# Side-chain swaps in a minibinder for a DUF1569 protein

The target is a DUF1569 domain-containing protein from Flavobacteriaceae.

Target sequence: MSAQMMIEHLEYTYKIASGEIQDFEISTAEDILEKVHATLYNYKKMPKEYDFPLMKKAGEGELKHDNLEMAKVKMLEARQTYLEFFKDNPDAKTKNVVFGELNGFEWYLLERKHLNHHFEQFGLI

Starting binder sequence: MSKFVKEIIRLINQEDYDEAEEKTIAKIEEMEKAGDDKARIEYLKGILFFLQLLMKTYKIFVLGENN

Backbone model:
Amino acid sequence: MSAQMMIEHLEYTYKIASGEIQDFEISTAEDILEKVHATLYNYKKMPKEYDFPLMKKAGEGELKHDNLEMAKVKMLEARQTYLEFFKDNPDAKTKNVVFGELNGFEWYLLERKHLNHHFEQFGLI
Amino acid sequence: MSKFVKEIIRLINQEDYDEAEEKTIAKIEEMEKAGDDKARIEYLKGILFFLQLLMKTYKIFVLGENN
């Protein structure tokens, strides 16, 4: 995964976290959703099939921005919106396609899992 | 490098972000002084960038700067 692809994935994730993008259904079966949701609270690696289901459904593994610097700007804007959303709405929850309804702390737990996964990709180089 | 990145991940999972940041900065400086491969240095700078973003999120949602 290129650096720009990872940045644009984060941008998209922050737009979901802030509630900007919520026009999808939770894909995890209702009878296992609680168990899947609980995995946010452990340190196990996130399965690869969880990384890209929303991006693939949107038809985008394609880059949206002209270059890495523009992608960084847009990602940081989306991140700021996400942080402000939960600052202003501390009891809110927004949907994630795999893990269900997440509050701000749970979005942080997911961010940590995502970044650790990508750090392993960097370490292979 | 693989061992180094695994150590940074271990520190992140322990929420020892200060040590993770310090070690990453020091590693970048060491590699720059040694004239190491530029692509590897840039990737480690990418790790530092995301680590610093995660530190800020941690301060908000875990340390309760808004609670």

All structures and changes in binding described here are computed predictions, not measurements.

## Trial 1

What does E22S, in the binder's second helix, do to the starting design?

The swap is predicted to be harmless. Neither glutamate nor serine makes a lasting contact with the target, which probably explains why losing the charge matters so little. The starting design is kept.

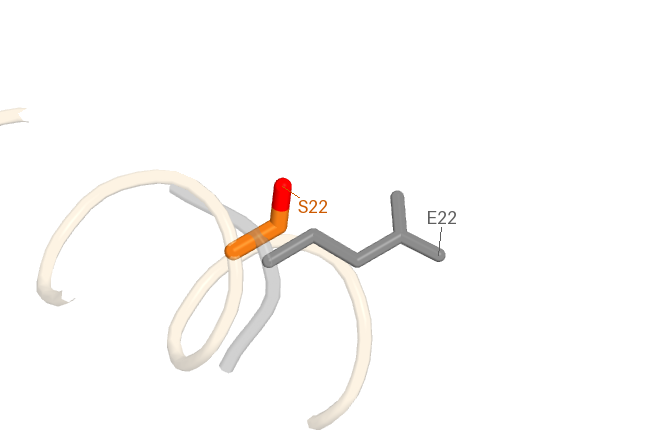
Binder swap E22S, with the old side chain in gray and the new one in orange; target residues, blue in other close-ups, are too distant to appear. These views use one predicted model apiece and draw its polar contacts as dashes; the text goes by what most predictions agree on, which may be fewer bonds.

## Trial 2

How does the binder fare with N66Y, which puts an aromatic ring in its C-terminal loop?

Predicted binding is about the same. The asparagine has no stable partner, whereas the tyrosine rests against target K87. Elsewhere, binder V5 loses touch with target G123. A new contact need not make a better design, and this swap is left out.

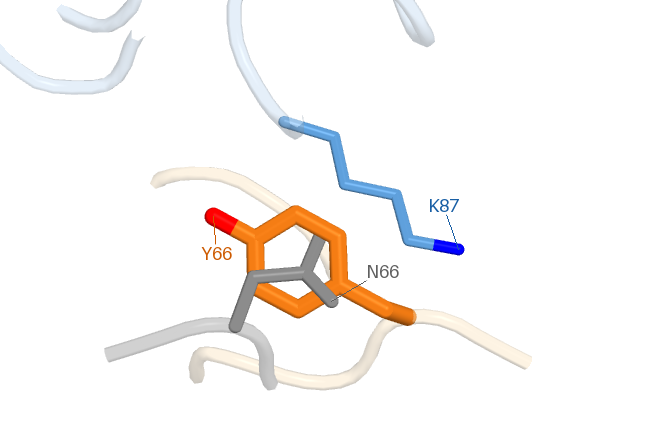
Binder swap N66Y beside target K87, with the old binder overlaid on the new pose.

## Trial 3

What happens when L54E brings a negative charge into the binder's third helix?

This is predicted to be harmful. The leucine lies against target Y108, E111, R112 and L115. Glutamate keeps those neighbors but puts its charge close to that of E111. Repulsion is a likely cause, perhaps together with the cost of partly burying a carboxylate. The binder keeps L54.

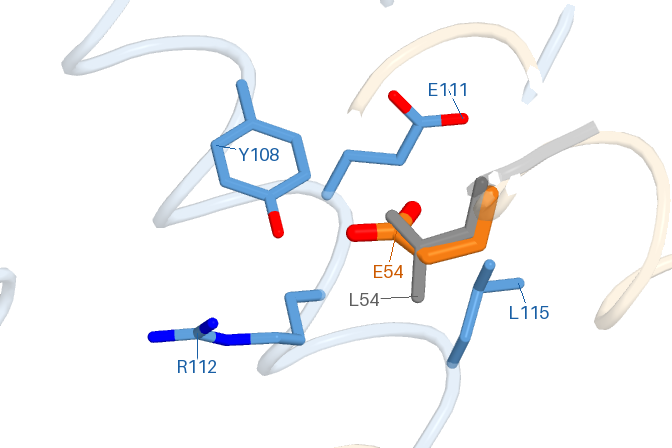
Binder swap L54E among target Y108, E111, R112 and L115.

## Trial 4

E15R reverses a charge in the loop after the binder's first helix. What follows?

The reversal is predicted to be harmful. Binder E15 forms a salt bridge with target R112, and arginine turns that attraction into a meeting of positive charges, which plausibly accounts for the setback. The glutamate stays.

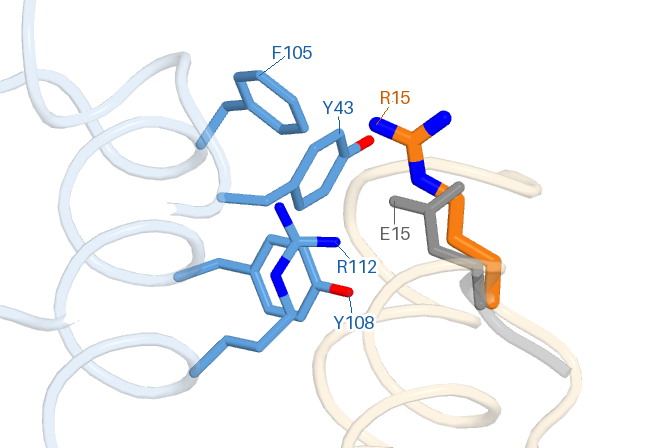
Binder swap E15R with target Y43, F105, Y108 and R112.

## Trial 5

What is the effect of F61P, near the end of the binder's third helix?

It is predicted to be very harmful. The phenylalanine nestles against target Y82, L83, F86 and G104, but with proline the binder cannot be placed reliably, so the new contacts are unknown. Proline removes both the aromatic ring and a backbone hydrogen bond donor that helices rely on, and either loss could matter. The swap is dropped.

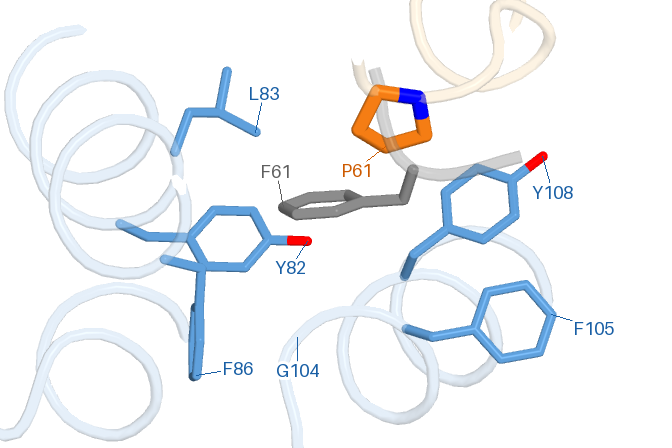
Binder swap F61P with target Y82, L83, F86, G104, F105 and Y108.

## Trial 6

How does the binder respond to I9V+I60T, which shortens side chains in its first and third helices?

Together the swaps are predicted to be harmless. Valine at binder position 9 still reaches target N116, F119 and E120. Threonine at position 60 only grazes target L83, where isoleucine sits snugly, and binder V62 loses contact with target Y108. These losses seem affordable, but the starting design remains the best design so far.

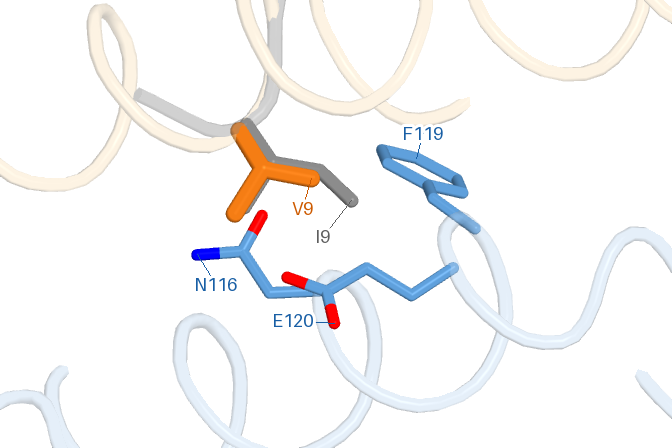
Binder swap I9V against target N116, F119 and E120.

## Trial 7

What comes of R40I, which trades a charge for a hydrophobic side chain in the binder's third helix?

The prediction is essentially unchanged. In this design neither arginine nor isoleucine holds a persistent contact with the target, so there appears to be little to gain or lose. The binder retains R40.

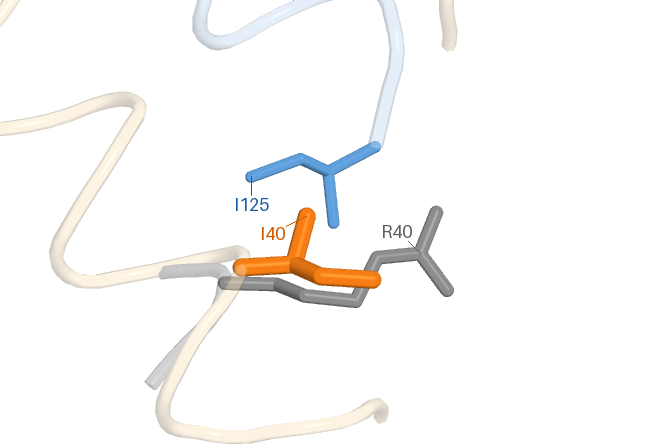
Binder swap R40I near target I125.

## Trial 8

I47A cuts a side chain in the binder's third helix down to a methyl group. How does that turn out?

The swap is predicted to be helpful. Alanine touches target F119, as isoleucine does, but the surrounding contacts shift. Binder F4, I8 and I12 gain contacts with target F122, F119 and L115, respectively, while binder V5, I9 and F50 lose theirs with target G123, F119 and I7.

A smaller residue may let target F119 settle further between the binder's helices. I47A is carried forward in the best design so far.

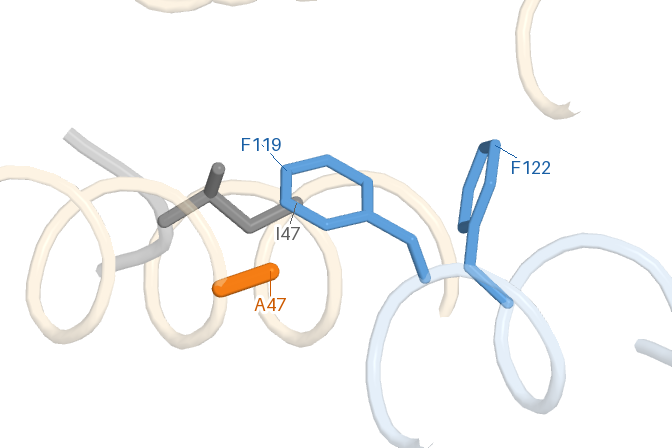
Binder swap I47A beside target F119 and F122.

## Trial 9

What does L44Y+A47V do, enlarging two side chains a turn apart in the binder's third helix?

The pair is predicted to be harmful. Binder L44 lies against target F119 and F122, whereas tyrosine finds no lasting partner. Valine at position 47 still touches F119, but binder F4 and I8 lose their recently gained contacts with target F122 and F119.

This looks like a partial reversal of trial 8, although the harm cannot be assigned to either swap alone. Neither is kept.

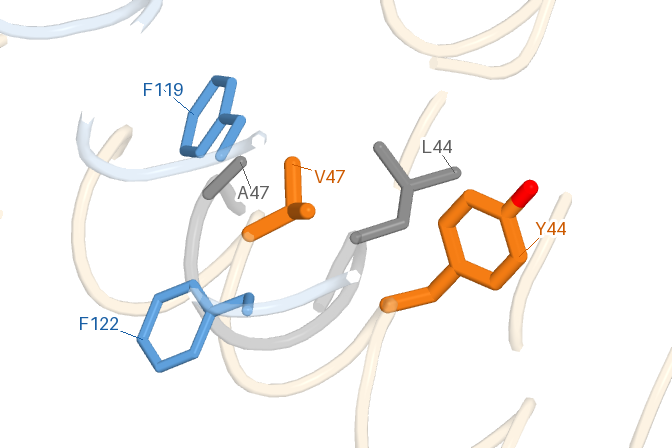
Binder swaps L44Y+A47V with target F119 and F122.

## Trial 10

How does a positive charge fare at binder position 54, with L54K?

Lysine is predicted to be harmless. It keeps leucine's contacts with target Y108, E111, R112 and L115, adding a salt bridge to E111 and a hydrogen bond to the backbone of Y108. Among other shifts, however, binder E15 loses its salt bridge to target R112, and binder Y17 its hydrogen bond to target Y108.

Gains and losses may cancel. The contrast with L54E suggests that the sign of a charge matters beside target E111. Leucine stays.

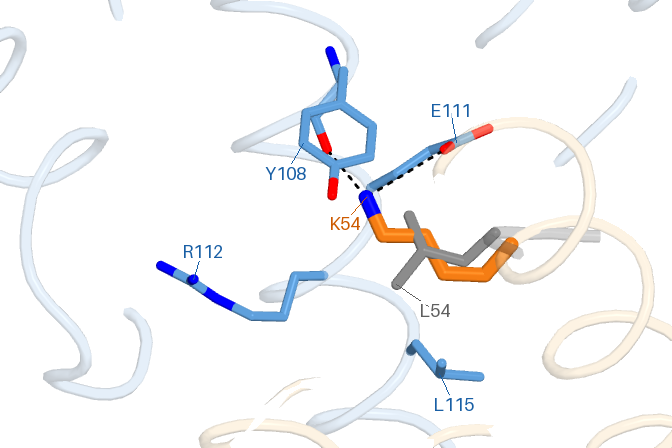
Binder swap L54K among target Y108, E111, R112 and L115.

## Trial 11

What happens with R40K, which exchanges one positive binder residue for another?

The exchange is predicted to be harmless. In the best design so far, unlike the starting design, binder R40 leans on target F122 and I125 and hydrogen bonds to the I125 backbone. Lysine keeps the packing without the bond, suggesting that the bond contributes little. The swap is not adopted.

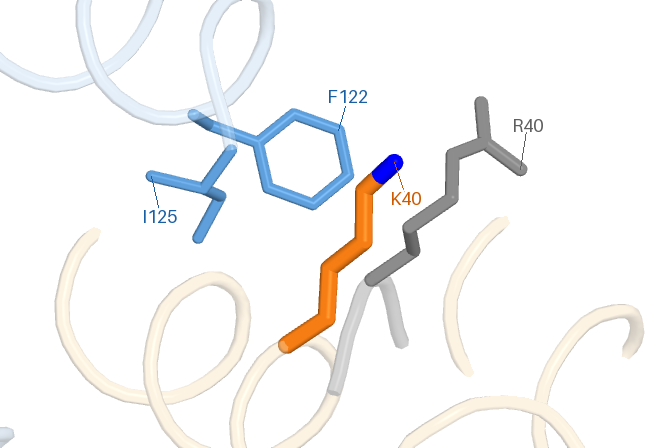
Binder swap R40K beside target F122 and I125.

## Trial 12

N13S shortens a polar side chain in the binder's first helix. What is the result?

Little changes in predicted binding. Like asparagine, serine touches target Y43 and makes a backbone hydrogen bond with it, but the hydrogen bond to target N116 disappears. Such bonds compete with water, which may be why this one seems dispensable. The binder keeps N13.

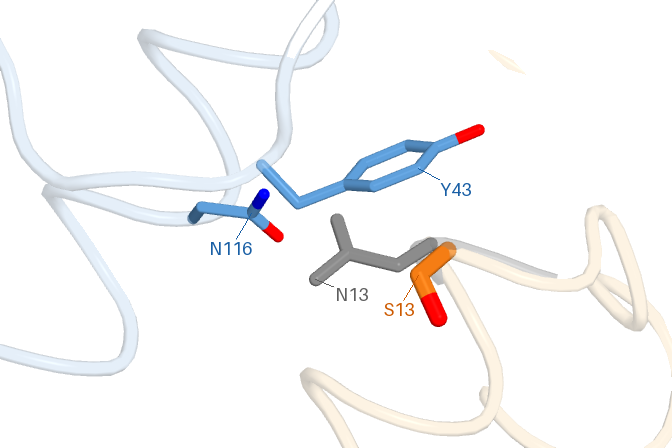
Binder swap N13S with target Y43 and N116.

## Trial 13

What does L51V+T57S do, taking a carbon from each of two residues in the binder's third helix?

The combination is predicted to be helpful. Leucine at binder position 51 touches target L115, while valine touches both L115 and F119. Serine at position 57 preserves threonine's hydrogen bond to target R79 and its contact with Y108, and adds a hydrogen bond to target E111. Binder F61 also gains contact with target Y108, though some hydrogen bonds elsewhere are lost.

Closer packing or the new polar link could explain the gain, but neither swap is tested alone. Both join I47A in the best design so far.

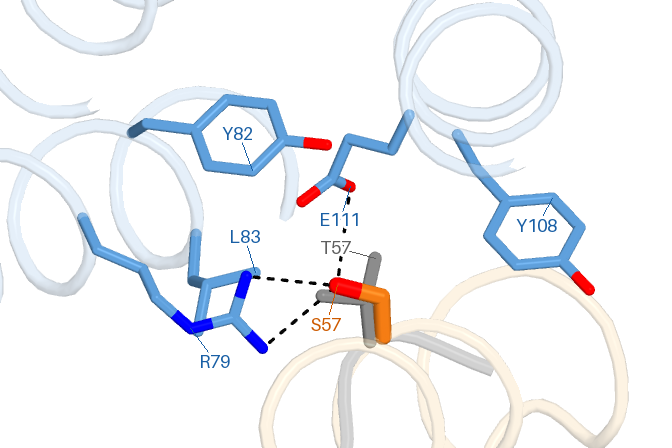
Binder swap T57S with target R79, Y82, L83, Y108 and E111.

## Trial 14

How does the design fare with Y43I+L44N, at adjacent positions in the binder's third helix?

These swaps are predicted to be severely harmful. Binder Y43 fits against target M6, H118, Q121, F122 and I125 and hydrogen bonds to the H118 backbone, while binder L44 covers target F119 and F122. Afterward, the isoleucine meets only target L124, which the asparagine merely brushes. Binder F4 and V5 also lose target F119.

The hydrophobic cluster seems to come apart, though each swap's share is unknown. Both are discarded.

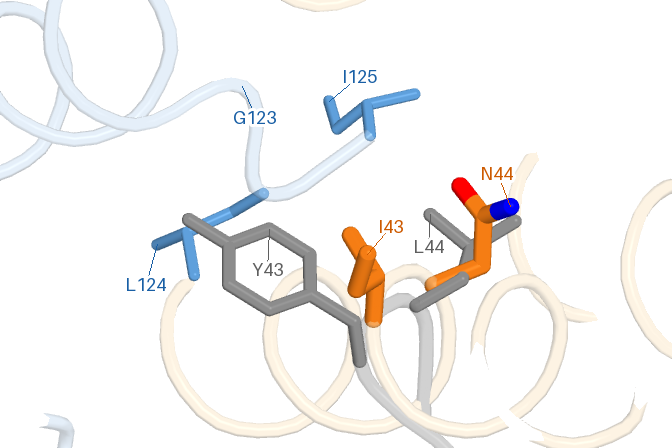
Binder swaps Y43I+L44N near target G123, L124 and I125, with the old binder overlaid on the new pose.

## Trial 15

What is the effect of I9A in the binder's first helix?

Alanine is predicted to be harmful here. The isoleucine rests on target N116 and E120. Alanine touches target F119 and E120 and makes a backbone hydrogen bond with N116, but binder F4 loses target F119 and F122, and binder I12 loses target R112.

Since valine is tolerated in the earlier design of trial 6, this position may need some bulk to keep the helix seated. The binder retains I9.

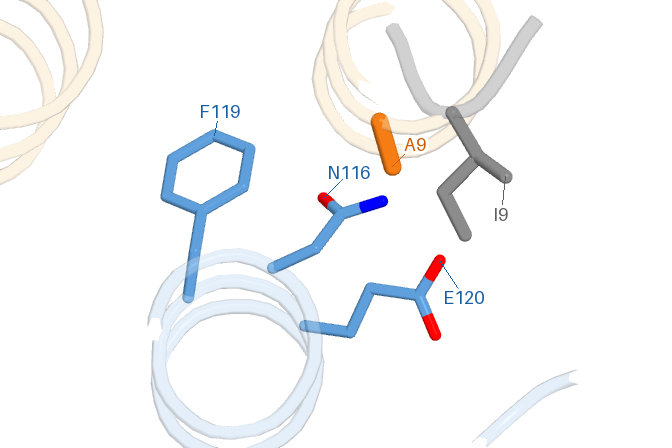
Binder swap I9A against target N116, F119 and E120.

## Trial 16

G46A adds a methyl group to the binder's third helix. What does that do?

The addition is predicted to be helpful. Glycine scarcely reaches target H118, whereas alanine tucks against target A3, M6 and I7. Nearby, binder E42 gains contacts with target A3 and L68, and binder Y43 with target M1, although some other packing is lost.

The methyl probably fills a hydrophobic gap, and alanine also favors a helix more than glycine does. G46A becomes part of the best design so far.

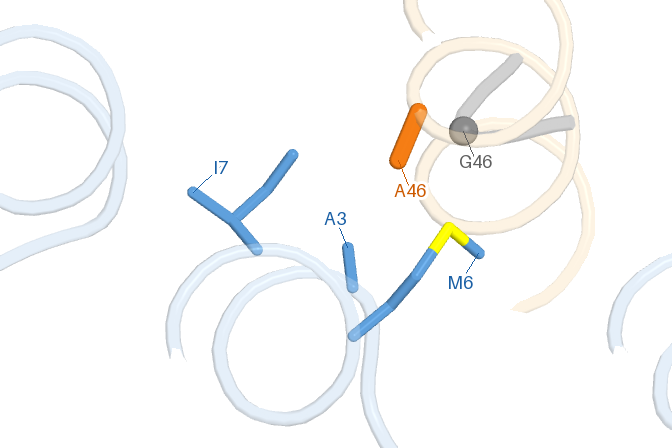
Binder swap G46A beside target A3, M6 and I7.

## Trial 17

What happens when A47L places leucine at binder position 47?

The swap is predicted to be very harmful. Leucine touches target F119 just as alanine does, and binder Y43 gains hydrogen bonds to the target backbone. Yet binder F4 loses target F119 and F122, and binder I8 loses F119 too.

With isoleucine, valine (alongside L44Y) or leucine here, binder I8 misses target F119, suggesting that bulk keeps that ring away from the first helix. Alanine stays.

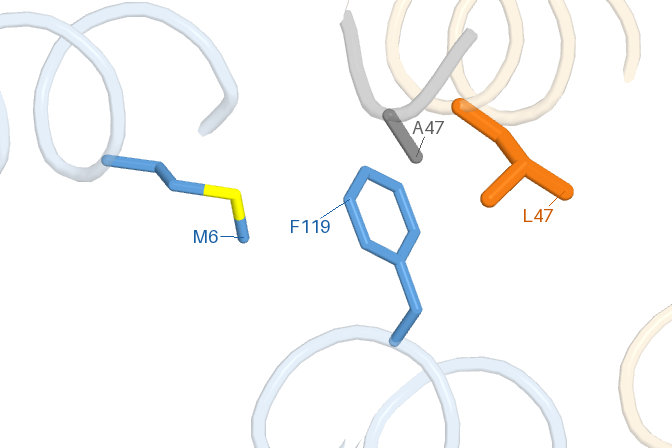
Binder swap A47L with target M6 and F119.

## Trial 18

How does the binder respond to V51P+F61I, both in its third helix?

This pair is predicted to be strongly harmful. Binder V51 touches target L115 and F119, while proline holds no stable contact. Isoleucine at position 61 keeps target Y82 and L83 but misses F86, G104, F105 and Y108, all of which phenylalanine reaches. A helix distorted by proline, the missing ring or both could be responsible. Neither swap is kept.

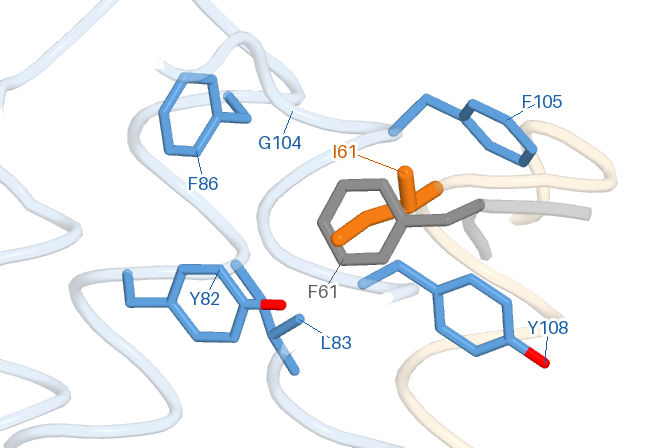
Binder swap F61I with target Y82, L83, F86, G104, F105 and Y108.

## The final design and what the target wants

The best design overall carries G46A+I47A+L51V+T57S. It is predicted to bind far better than the starting design, and its interface is modelled with confidence.

Final binder sequence: MSKFVKEIIRLINQEDYDEAEEKTIAKIEEMEKAGDDKARIEYLKAALFFVQLLMKSYKIFVLGENN

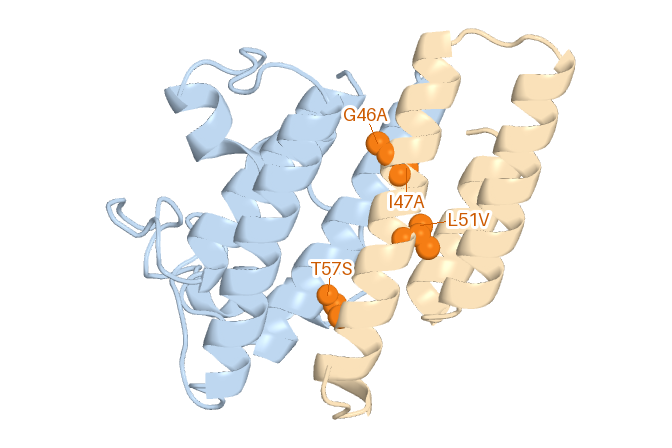
The final complex, with the target in pale blue, the binder in pale orange and the side chains that differ from the start as orange spheres.

The predictions favor a closely fitted, largely hydrophobic face on the binder's third helix, supported by its first. Around target F119 and F122, they favor a small alanine at binder position 47, surrounded by the larger F4, I8, Y43 and L44, with a branched side chain at position 9. Alanine at binder position 46 suits target A3, M6 and I7, and phenylalanine at position 61 suits the aromatic patch around target Y82, F86 and Y108.

Among polar contacts, the predictions favor an acidic binder residue at position 15, opposite target R112. Binder S57, which bonds to target R79 and E111, is favored in combination with V51. Binder position 54 accepts leucine or lysine, while positions 13, 22, 40, 60 and 66 tolerate the swaps tried.

The binder changes to avoid, according to these predictions, are bulk at position 47, alanine at position 9, like charges beside target E111 or R112, and replacing Y43 and L44 together. Both designs that put proline in the third helix also lose F61, so the safer course is to keep that helix free of proline and the ring in place.